# Shaping a Minibinder for a Fungal Cell Wall Protein

The target is a cell wall galactomannoprotein from Akanthomyces, or possibly one domain of it: MHFVQLTTSLLALATAGRAAMSSDTVVANVEEVTQLSADTNTIALKINLLNFARYAPQVGSNLAQIVATVTKYIADMSRNDKRDLVEDIDEITEGTVKAIWPKKRQAAPPFTEANQQAICDAFRGFVRVHEALLATVIGKHGLLSLMGFAGPIAAALRELEGVVDVLASGIIELVPICAQSATQDKNALDRSLRDAVDTYN

The starting design is an 85-residue helical minibinder: DFSFSDFSIEELEKMFEKYMAYLEDMIENKDADYDEELHEAISMLLEMMGHDPEDFSNEEMMKFLKENKKEAMKYWIEMLKEINQ

Predicted complex (target, then binder):
């Protein structure tokens, strides 16, 4: 557990055998989830006093698919995750870490500022679309509770809160150029997720 | 796949009671106006029961549905099946 700096060096060499996730892949993943959530919001907006039985199951199914898709991307990021290595370095502490850290740090290079900006823009779109979806789902709670549709949606929202928090934290680590504004956006999204979870519980 | 045939009569009756309560809450918690969605739902149900919505105010339609719950539930199920198939 206290070999993080040696592990970082070995992981940089072993990462040559595992492809590091490109900024294009991060953007594509964020945009894919964003599009699925936008499509789900389009369906949820259609729900009314007459058609709720047609569209509510689709909303529930799509929320579960969003959870599964975000979970997959977290797993993909975790296979290349430098965070565990940094956490282990923090445990090695003080004088030894200082002497080793500058010489043996071989984490993957940061993205260029242009590539970080592309991720920043995708993440802001992700946040806005998910806030819209959550507002819609909250607004439909009365109808969705009528015929047993609220239970599966409540379960998906609880899972979504967990996985979105982890994904957003992972993305923010990749984009120091917008970390402050992205963190503000994440905190707003966390509040919207909590509001949705509370509404359905 | 959602289907109304997956529910017992008791479950459907419970769902209908919740639907009616939801409509009543919309009426009580709105200003003097119902939204177009509420008016459409109530009017369609009344038409299926053989009545002309133009003969009723929205409050009269709601009172009629409450006073005729068994018949209203029957047509409510038929209406939802037609729209949600």
């Amino acid at each position: 557990m206290h070999f993080v700096q040696l592990t970082t060096s070995l992981l940089a060499l072993a990462t040559a055998g595992r492809a590091a996730m490109s900024s294009d892949t991060v953007v594509a993943n964020v945009e894919e989830v964003t599009q699925l959530s936008a499509d789900t919001n389009t369906i949820a907006l259609k729900i009314n006093l007459l058609n709720f039985a047609r569209y509510a199951p689709q909303v529930g199914s799509n929320l579960a698919q969003i959870v599964a898709t975000v979970t997959k991307y977290i797993a993909d990021m975790s296979r290349n995750d430098k965070r565990d290595l940094v956490e282990d370095i923090d445990e090695i502490t003080e004088g030894t870490v200082k002497a080793i850290w500058p010489k043996k740090r071989q984490a993957a290079p940061p993205f260029t500022e242009a590539n970080q900006q592309a991720i920043c823009d995708a993440f802001r779109g992700f946040v806005r679309v998910h806030e819209a979806l959550l507002a819609t789902v909250i607004g439909k709670h009365g109808l969705l509770s009528l015929m047993g549709f609220a239970g599966p949606i409540a379960a998906a929202l609880r899972e979504l809160e967990g996985v979105v928090d982890v994904l957003a934290s992972g993305i923010i680590e990749l984009v120091p150029i917008c970390a402050q504004s992205a963190t503000q956006d994440k905190n707003a999204l966390d509040r919207s997720l909590r509001d949705a979870v509370d509404t359905y519980n | 796949d959602f289907s109304f045939s997956d529910f017992s009569i008791e479950e459907l009756e419970k769902m209908f009671e919740k639907y009616m309560a939801y409509l009543e809450d919309m009426i009580e918690n709105k200003d003097a106006d119902y939204d177009e969605e509420l008016h459409e739902a109530i009017s369609m149900l009344l038409e299926m029961m053989g009545h002309d919505p133009e003969d009723f105010s929205n409050e009269e339609m709601m009172k009629f549905l409450k006073e005729n719950k068994k018949e209203a539930m029957k047509y409510w199920i038929e209406m939802l099946k037609e729209i949600n198939q």

The site includes two largely nonpolar stretches of the target, one around Leu49, Leu50 and Phe52, the other around Leu143, Leu146, Met147 and Phe149. Every statement about binding comes from a prediction: structures and outcomes are computed, not measured. Each trial makes one or more swaps in the parent, the best design so far. Residues below belong to the binder unless marked as the target's.

## Trial 1

Four swaps come together: methionine in place of Phe7, phenylalanine in place of Tyr22, leucine in place of Ala41 and aspartate in place of Ile83. Phe7 grazes target Met147, Tyr22 lies against target Leu49, Gly142 and Leu143, and Ala41 meets target Leu49 and Leu50. Ile83 touches target Leu50 and Asn51, while its backbone hydrogen-bonds to target Arg54.

The variant is far less likely to bind, by the model. No reliable pose emerges. Crowding at position 41 or charge at 83 could be responsible, but neither is tested alone.

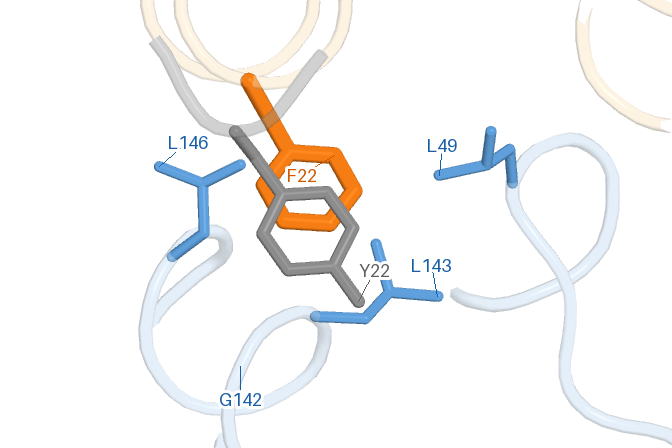
Phenylalanine in place of Tyr22, with the old side chain gray, the new one orange, and target Leu49, Gly142, Leu143 and Leu146 blue. Here and below, any dashes link polar atoms that lie close in one sampled model; the description keeps to bonds found in a majority of the models.

## Trial 2

Valine goes in place of Lys18, which brushes target Leu146, and tyrosine in place of Ile83, beside target Leu50 and Asn51.

The pair is predicted to destabilize the complex severely, leaving the binder's placement uncertain. The ring may be too bulky, or valine may weaken the first helix.

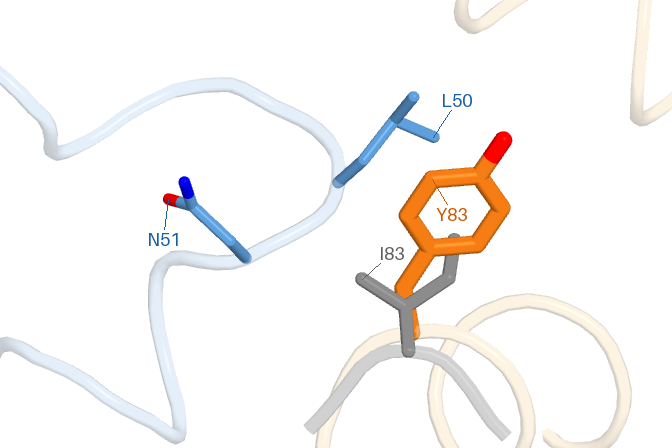
Tyrosine in place of Ile83, with target Leu50 and Asn51.

## Trial 3

The only swap is tryptophan in place of Tyr22, whose ring rests on target Leu49, Gly142 and Leu143.

By the model, binding becomes much less likely, and no dependable pose is found. The space between the first helix and the target probably cannot accommodate a double ring.

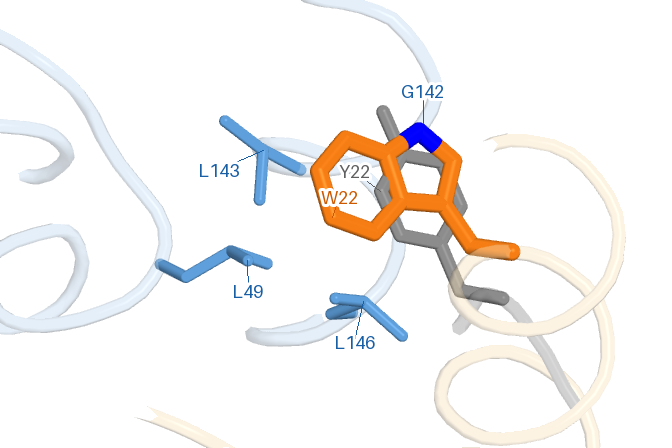
Tryptophan in place of Tyr22, with target Leu49, Gly142, Leu143 and Leu146.

## Trial 4

The starting design receives isoleucine in place of both Met15 and Met26, phenylalanine in place of Tyr22, and glutamine in place of Glu78. Met15 touches target Met147, Tyr22 and Met26 share target Leu49, and Glu78 has no lasting target contact.

The set is predicted to stabilize the complex, and this variant becomes the parent. The swapped positions keep their partners, while Phe7 settles against target Met147 and Tyr34 against target Leu49. Isoleucine, being less flexible than methionine, may steady the binding face, though no swap can be credited individually. Phe22 is evidently tolerated, which points to its companions in trial 1.

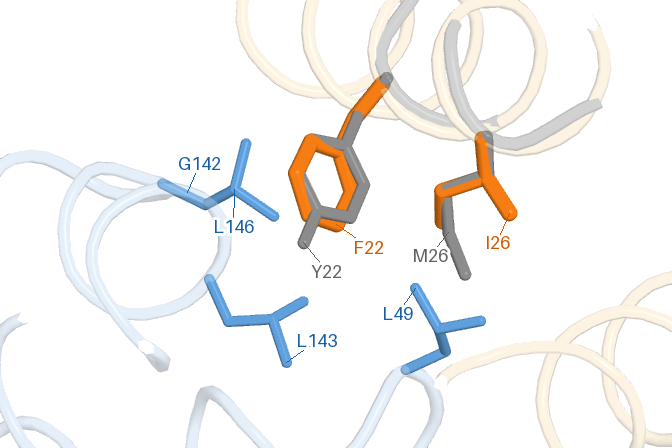
Phenylalanine in place of Tyr22 and isoleucine in place of Met26, with target Leu49, Gly142, Leu143 and Leu146.

## Trial 5

Leucine goes in place of Ile26, next to target Leu49, and threonine in place of Asn84, which hydrogen-bonds to the target backbone at Leu50, Ala53 and Arg54.

This design is less likely to bind, by the model. Leu26 keeps its partner, but Thr84 merely touches target Ala53 and Arg54, and Phe4 loses target Met147. The missing amide and its hydrogen bonds are the likeliest cause.

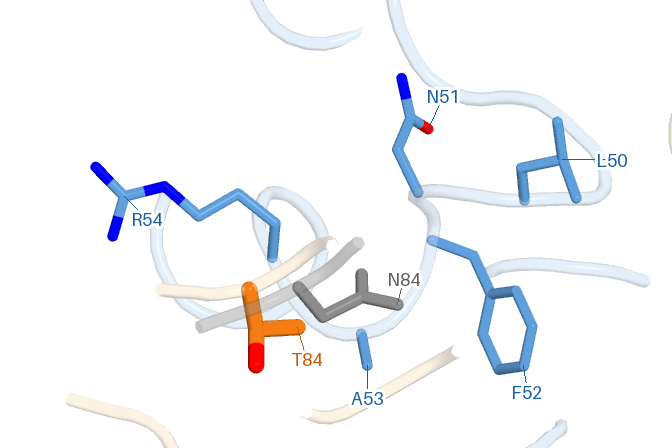
Threonine in place of Asn84, with target Leu50 through Arg54.

## Trial 6

Histidine is tried in place of Phe22, which contacts target Leu49, Gly142 and Leu143.

Strong destabilization is predicted, with no trustworthy pose. Histidine's smaller, polar ring is probably costly to bury among leucines. Taken with trial 3, this suggests that both size and polarity matter here.

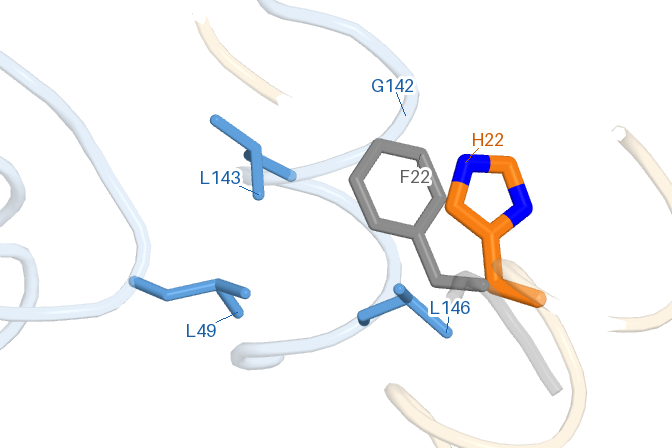
Histidine in place of Phe22, with target Leu49, Gly142, Leu143 and Leu146.

## Trial 7

In the second helix, glutamate goes in place of Leu38, which only skims target Leu49 in this parent.

The model makes binding far less likely and cannot place the binder reliably. A charge here may disturb the binder's own core or the nonpolar surroundings of target Leu49. A light contact does not mean a position is free to vary.

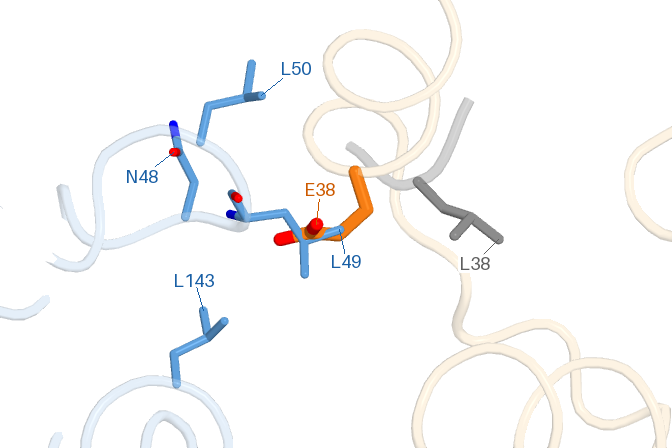
Glutamate in place of Leu38, overlaid on the parent's pose, with target Asn48, Leu49, Leu50 and Leu143.

## Trial 8

This trial puts aspartate in place of Phe4, phenylalanine in place of Leu12, and tyrosine in place of both Phe22 and Asn84. Phe4 touches target Met147, Leu12 has no regular target partner, Phe22 sits by target Leu49 and Leu143, and Asn84 bonds to the target backbone.

Together the swaps are predicted to destabilize the complex greatly. Without a credible pose the cause stays open, but a charge beside target Met147 and the loss of the Asn84 amide are both plausible.

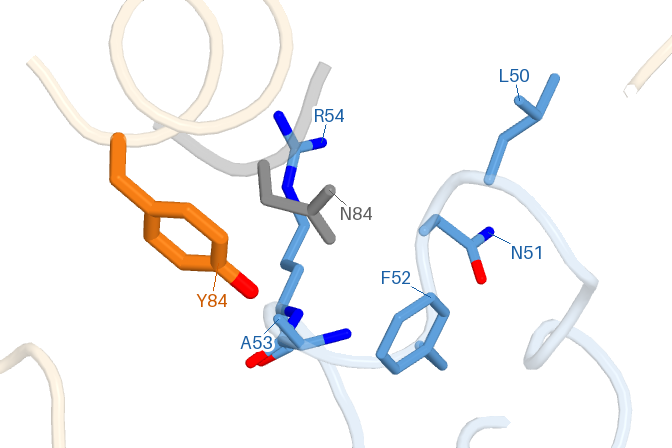
Tyrosine in place of Asn84, overlaid on the parent's pose, with target Leu50 through Arg54.

## Trial 9

Arginine goes in place of Lys18 and phenylalanine in place of Trp76. The old residues just reach target Leu146 and Phe52, respectively.

The result is more likely to bind, by the model, and both swaps are kept. Arg18 lies along target Leu146 and hydrogen-bonds to its backbone, while Phe76 fits against target Phe52. Ile15 also gains target Phe52 and Phe22 gains target Leu146, though Phe4 loses target Met147. Arginine's longer reach and the smaller ring's closer fit may both contribute.

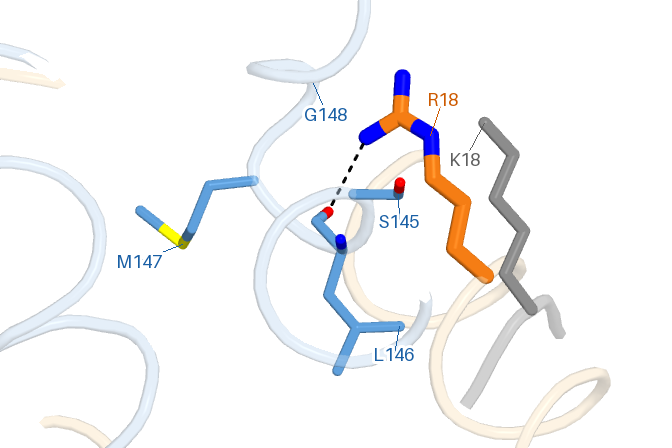
Arginine in place of Lys18, with target Ser145, Leu146, Met147 and Gly148.

## Trial 10

Lysine is put in place of Leu80, which rests against target Phe52.

The swap is predicted to destabilize the complex sharply. Lys80 finds no lasting partner, Met79 and Ile83 lose target Leu50, and Tyr34 loses target Leu143. The charged side chain probably prefers water to this nonpolar patch, loosening the packing around it.

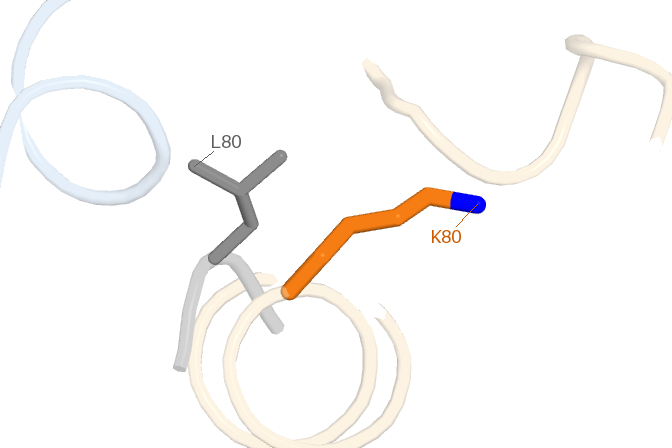
Lysine in place of Leu80, with the parent overlaid on the new pose and no target residue near enough to draw.

## Trial 11

Valine goes in place of Ile15, which touches target Phe52 and Met147.

By the model, the design is more likely to bind, so it becomes the parent. Val15 keeps only target Phe52, and Met79 loses target Leu50, but Phe2 gains target Gly60, Ser61 and Phe149. The smaller side chain may let the N-terminal loop settle differently, an indirect effect that the contacts suggest but do not establish.

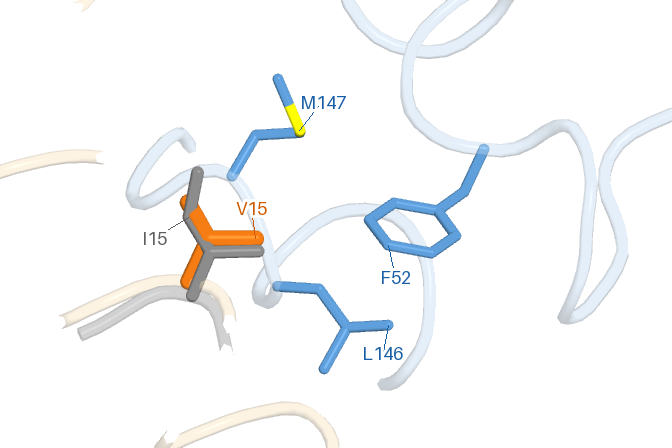
Valine in place of Ile15, with target Phe52, Leu146 and Met147.

## Trial 12

Lysine returns in place of Arg18, which bonds to target Leu146, and alanine goes in place of Tyr34, which covers target Leu49 and Leu143.

The prediction is a less stable complex. Lys18 lacks the hydrogen bond, Ala34 makes no steady contact, and Phe2 shifts from target Gly60, Ser61 and Pro152 to target Ala53 and Met147. Either shortened side chain could account for the decline.

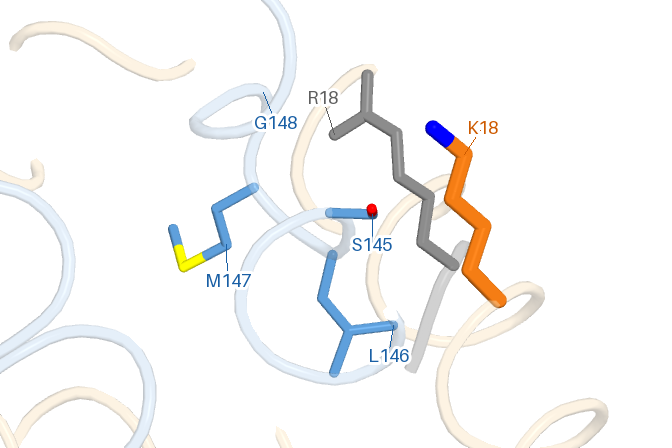
Lysine in place of Arg18, with target Ser145, Leu146, Met147 and Gly148.

## Trial 13

The swaps are tyrosine in place of Phe2, glutamine in place of Arg18, leucine in place of Tyr34 and tryptophan in place of Leu80. Phe2 nestles among target Pro57, Gly60, Ser61, Phe149, Pro152 and Ile153. Arg18 engages target Leu146, Tyr34 target Leu49 and Leu143, and Leu80 target Phe52.

The combination is much less likely to bind, by the model. Tyr2 retains only target Pro57, Phe149 and Pro152, Gln18 loses the hydrogen bond, and Leu34 has no steady partner. Trp80 adds target Ala53 and Met147, but Val15 and Phe76 lose target Phe52, perhaps crowded out. The effects cannot be separated.

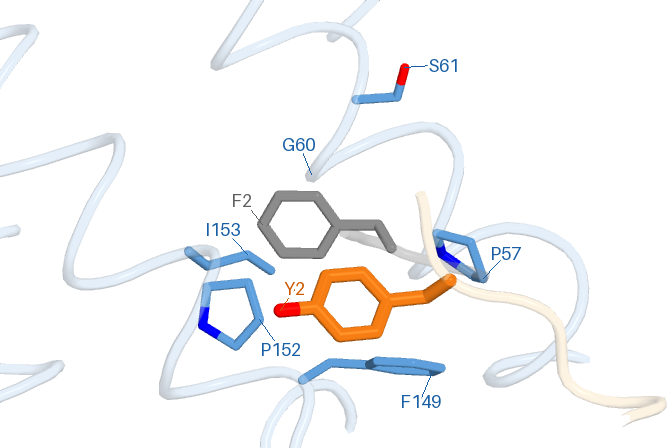
Tyrosine in place of Phe2, with target Pro57, Gly60, Ser61, Phe149, Pro152 and Ile153.

## Trial 14

Two original residues return: tyrosine in place of Phe22, which touches target Leu49, Gly142, Leu143 and Leu146, and tryptophan in place of Phe76, which touches target Phe52.

This is predicted to destabilize the complex substantially. Tyr22 keeps the same partners, but Trp76 only grazes target Phe52, and Phe2 loses target Gly60, Ser61 and Pro152. A poorer fit at 76 or a buried hydroxyl at 22 may be responsible, although the contacts reveal no fault at 22.

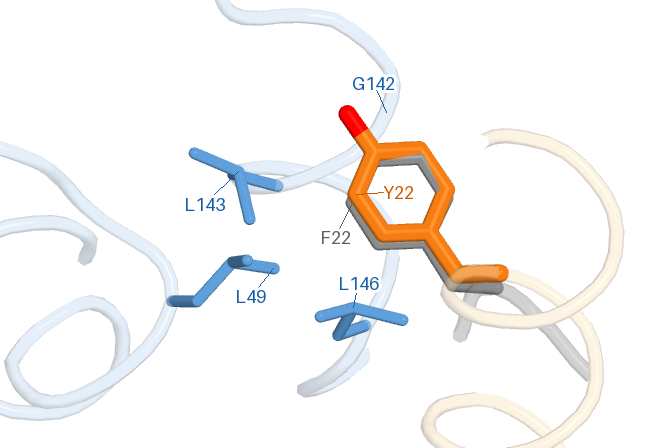
Tyrosine in place of Phe22, with target Leu49, Gly142, Leu143 and Leu146.

## Trial 15

Tyrosine goes in place of Phe7, which lies on target Met147 and Phe149, and leucine in place of Glu40, beside target Leu50.

Binding is less likely, by the model, and the parent stands. Leu40 keeps its partner. Tyr7 gains a hydrogen bond to the backbone of target Met147 but loses target Phe149. The new bond may not repay the lost ring packing, though removing the charge at 40 could also matter.

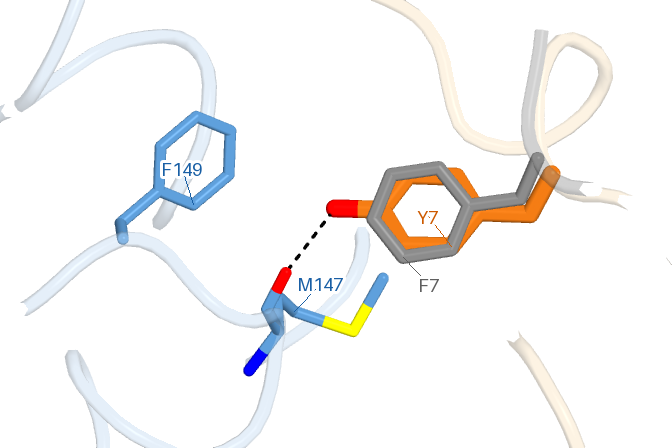
Tyrosine in place of Phe7, with target Met147 and Phe149.

## What the target wants from a binder

The best design comes from trial 11 and is far more likely to bind than the start, by the model. It carries Val15, Arg18, Phe22, Ile26, Phe76 and Gln78: DFSFSDFSIEELEKVFERYMAFLEDIIENKDADYDEELHEAISMLLEMMGHDPEDFSNEEMMKFLKENKKEAMKYFIQMLKEINQ

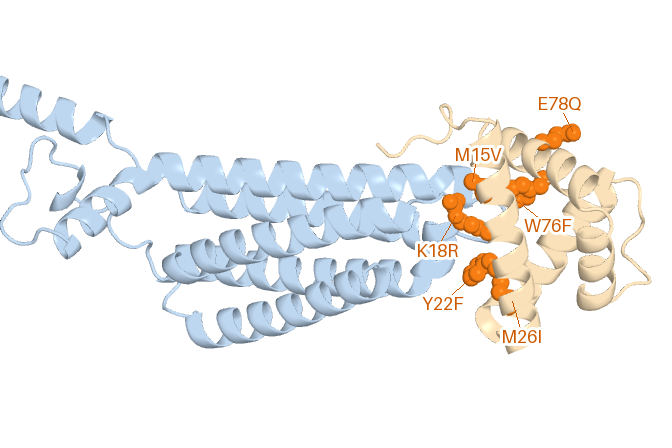
The final complex, with the target pale blue, the binder pale orange and the side chains that differ from the start as orange spheres.

The predictions favor a closely fitted, mostly nonpolar face. Tyr19, Phe22, Leu23, Ile26, Tyr34 and Leu38 surround target Leu49, while Glu40, Ala41 and Met44 meet target Leu50. Target Phe52 is best served by moderately sized hydrophobic partners: Val15, Phe76 and Leu80. In the N-terminal loop, Phe4 and Phe7 cover target Met147, and Phe2 reaches between target Pro57 and Pro152.

The favored hydrogen bonds mostly address the target's backbone. Arg18 bonds to target Leu146, Tyr19 and Glu37 to target Leu49, and Asn84 to target Ala53 and Arg54. Arginine's reach at 18 and a small amide at 84 appear worth keeping, although neither is tested alone.

The clearest predicted penalties, each shown by a single swap, come from glutamate at 38, lysine at 80, and a larger or more polar ring, tryptophan or histidine, at 22. Combined swaps argue more tentatively against tryptophan at 76 or 80, tyrosine at 2 or 7, and replacing Tyr34 or Ile83. Overall, the predictions favor keeping charge out of the nonpolar center and choosing side chains for fit over bulk.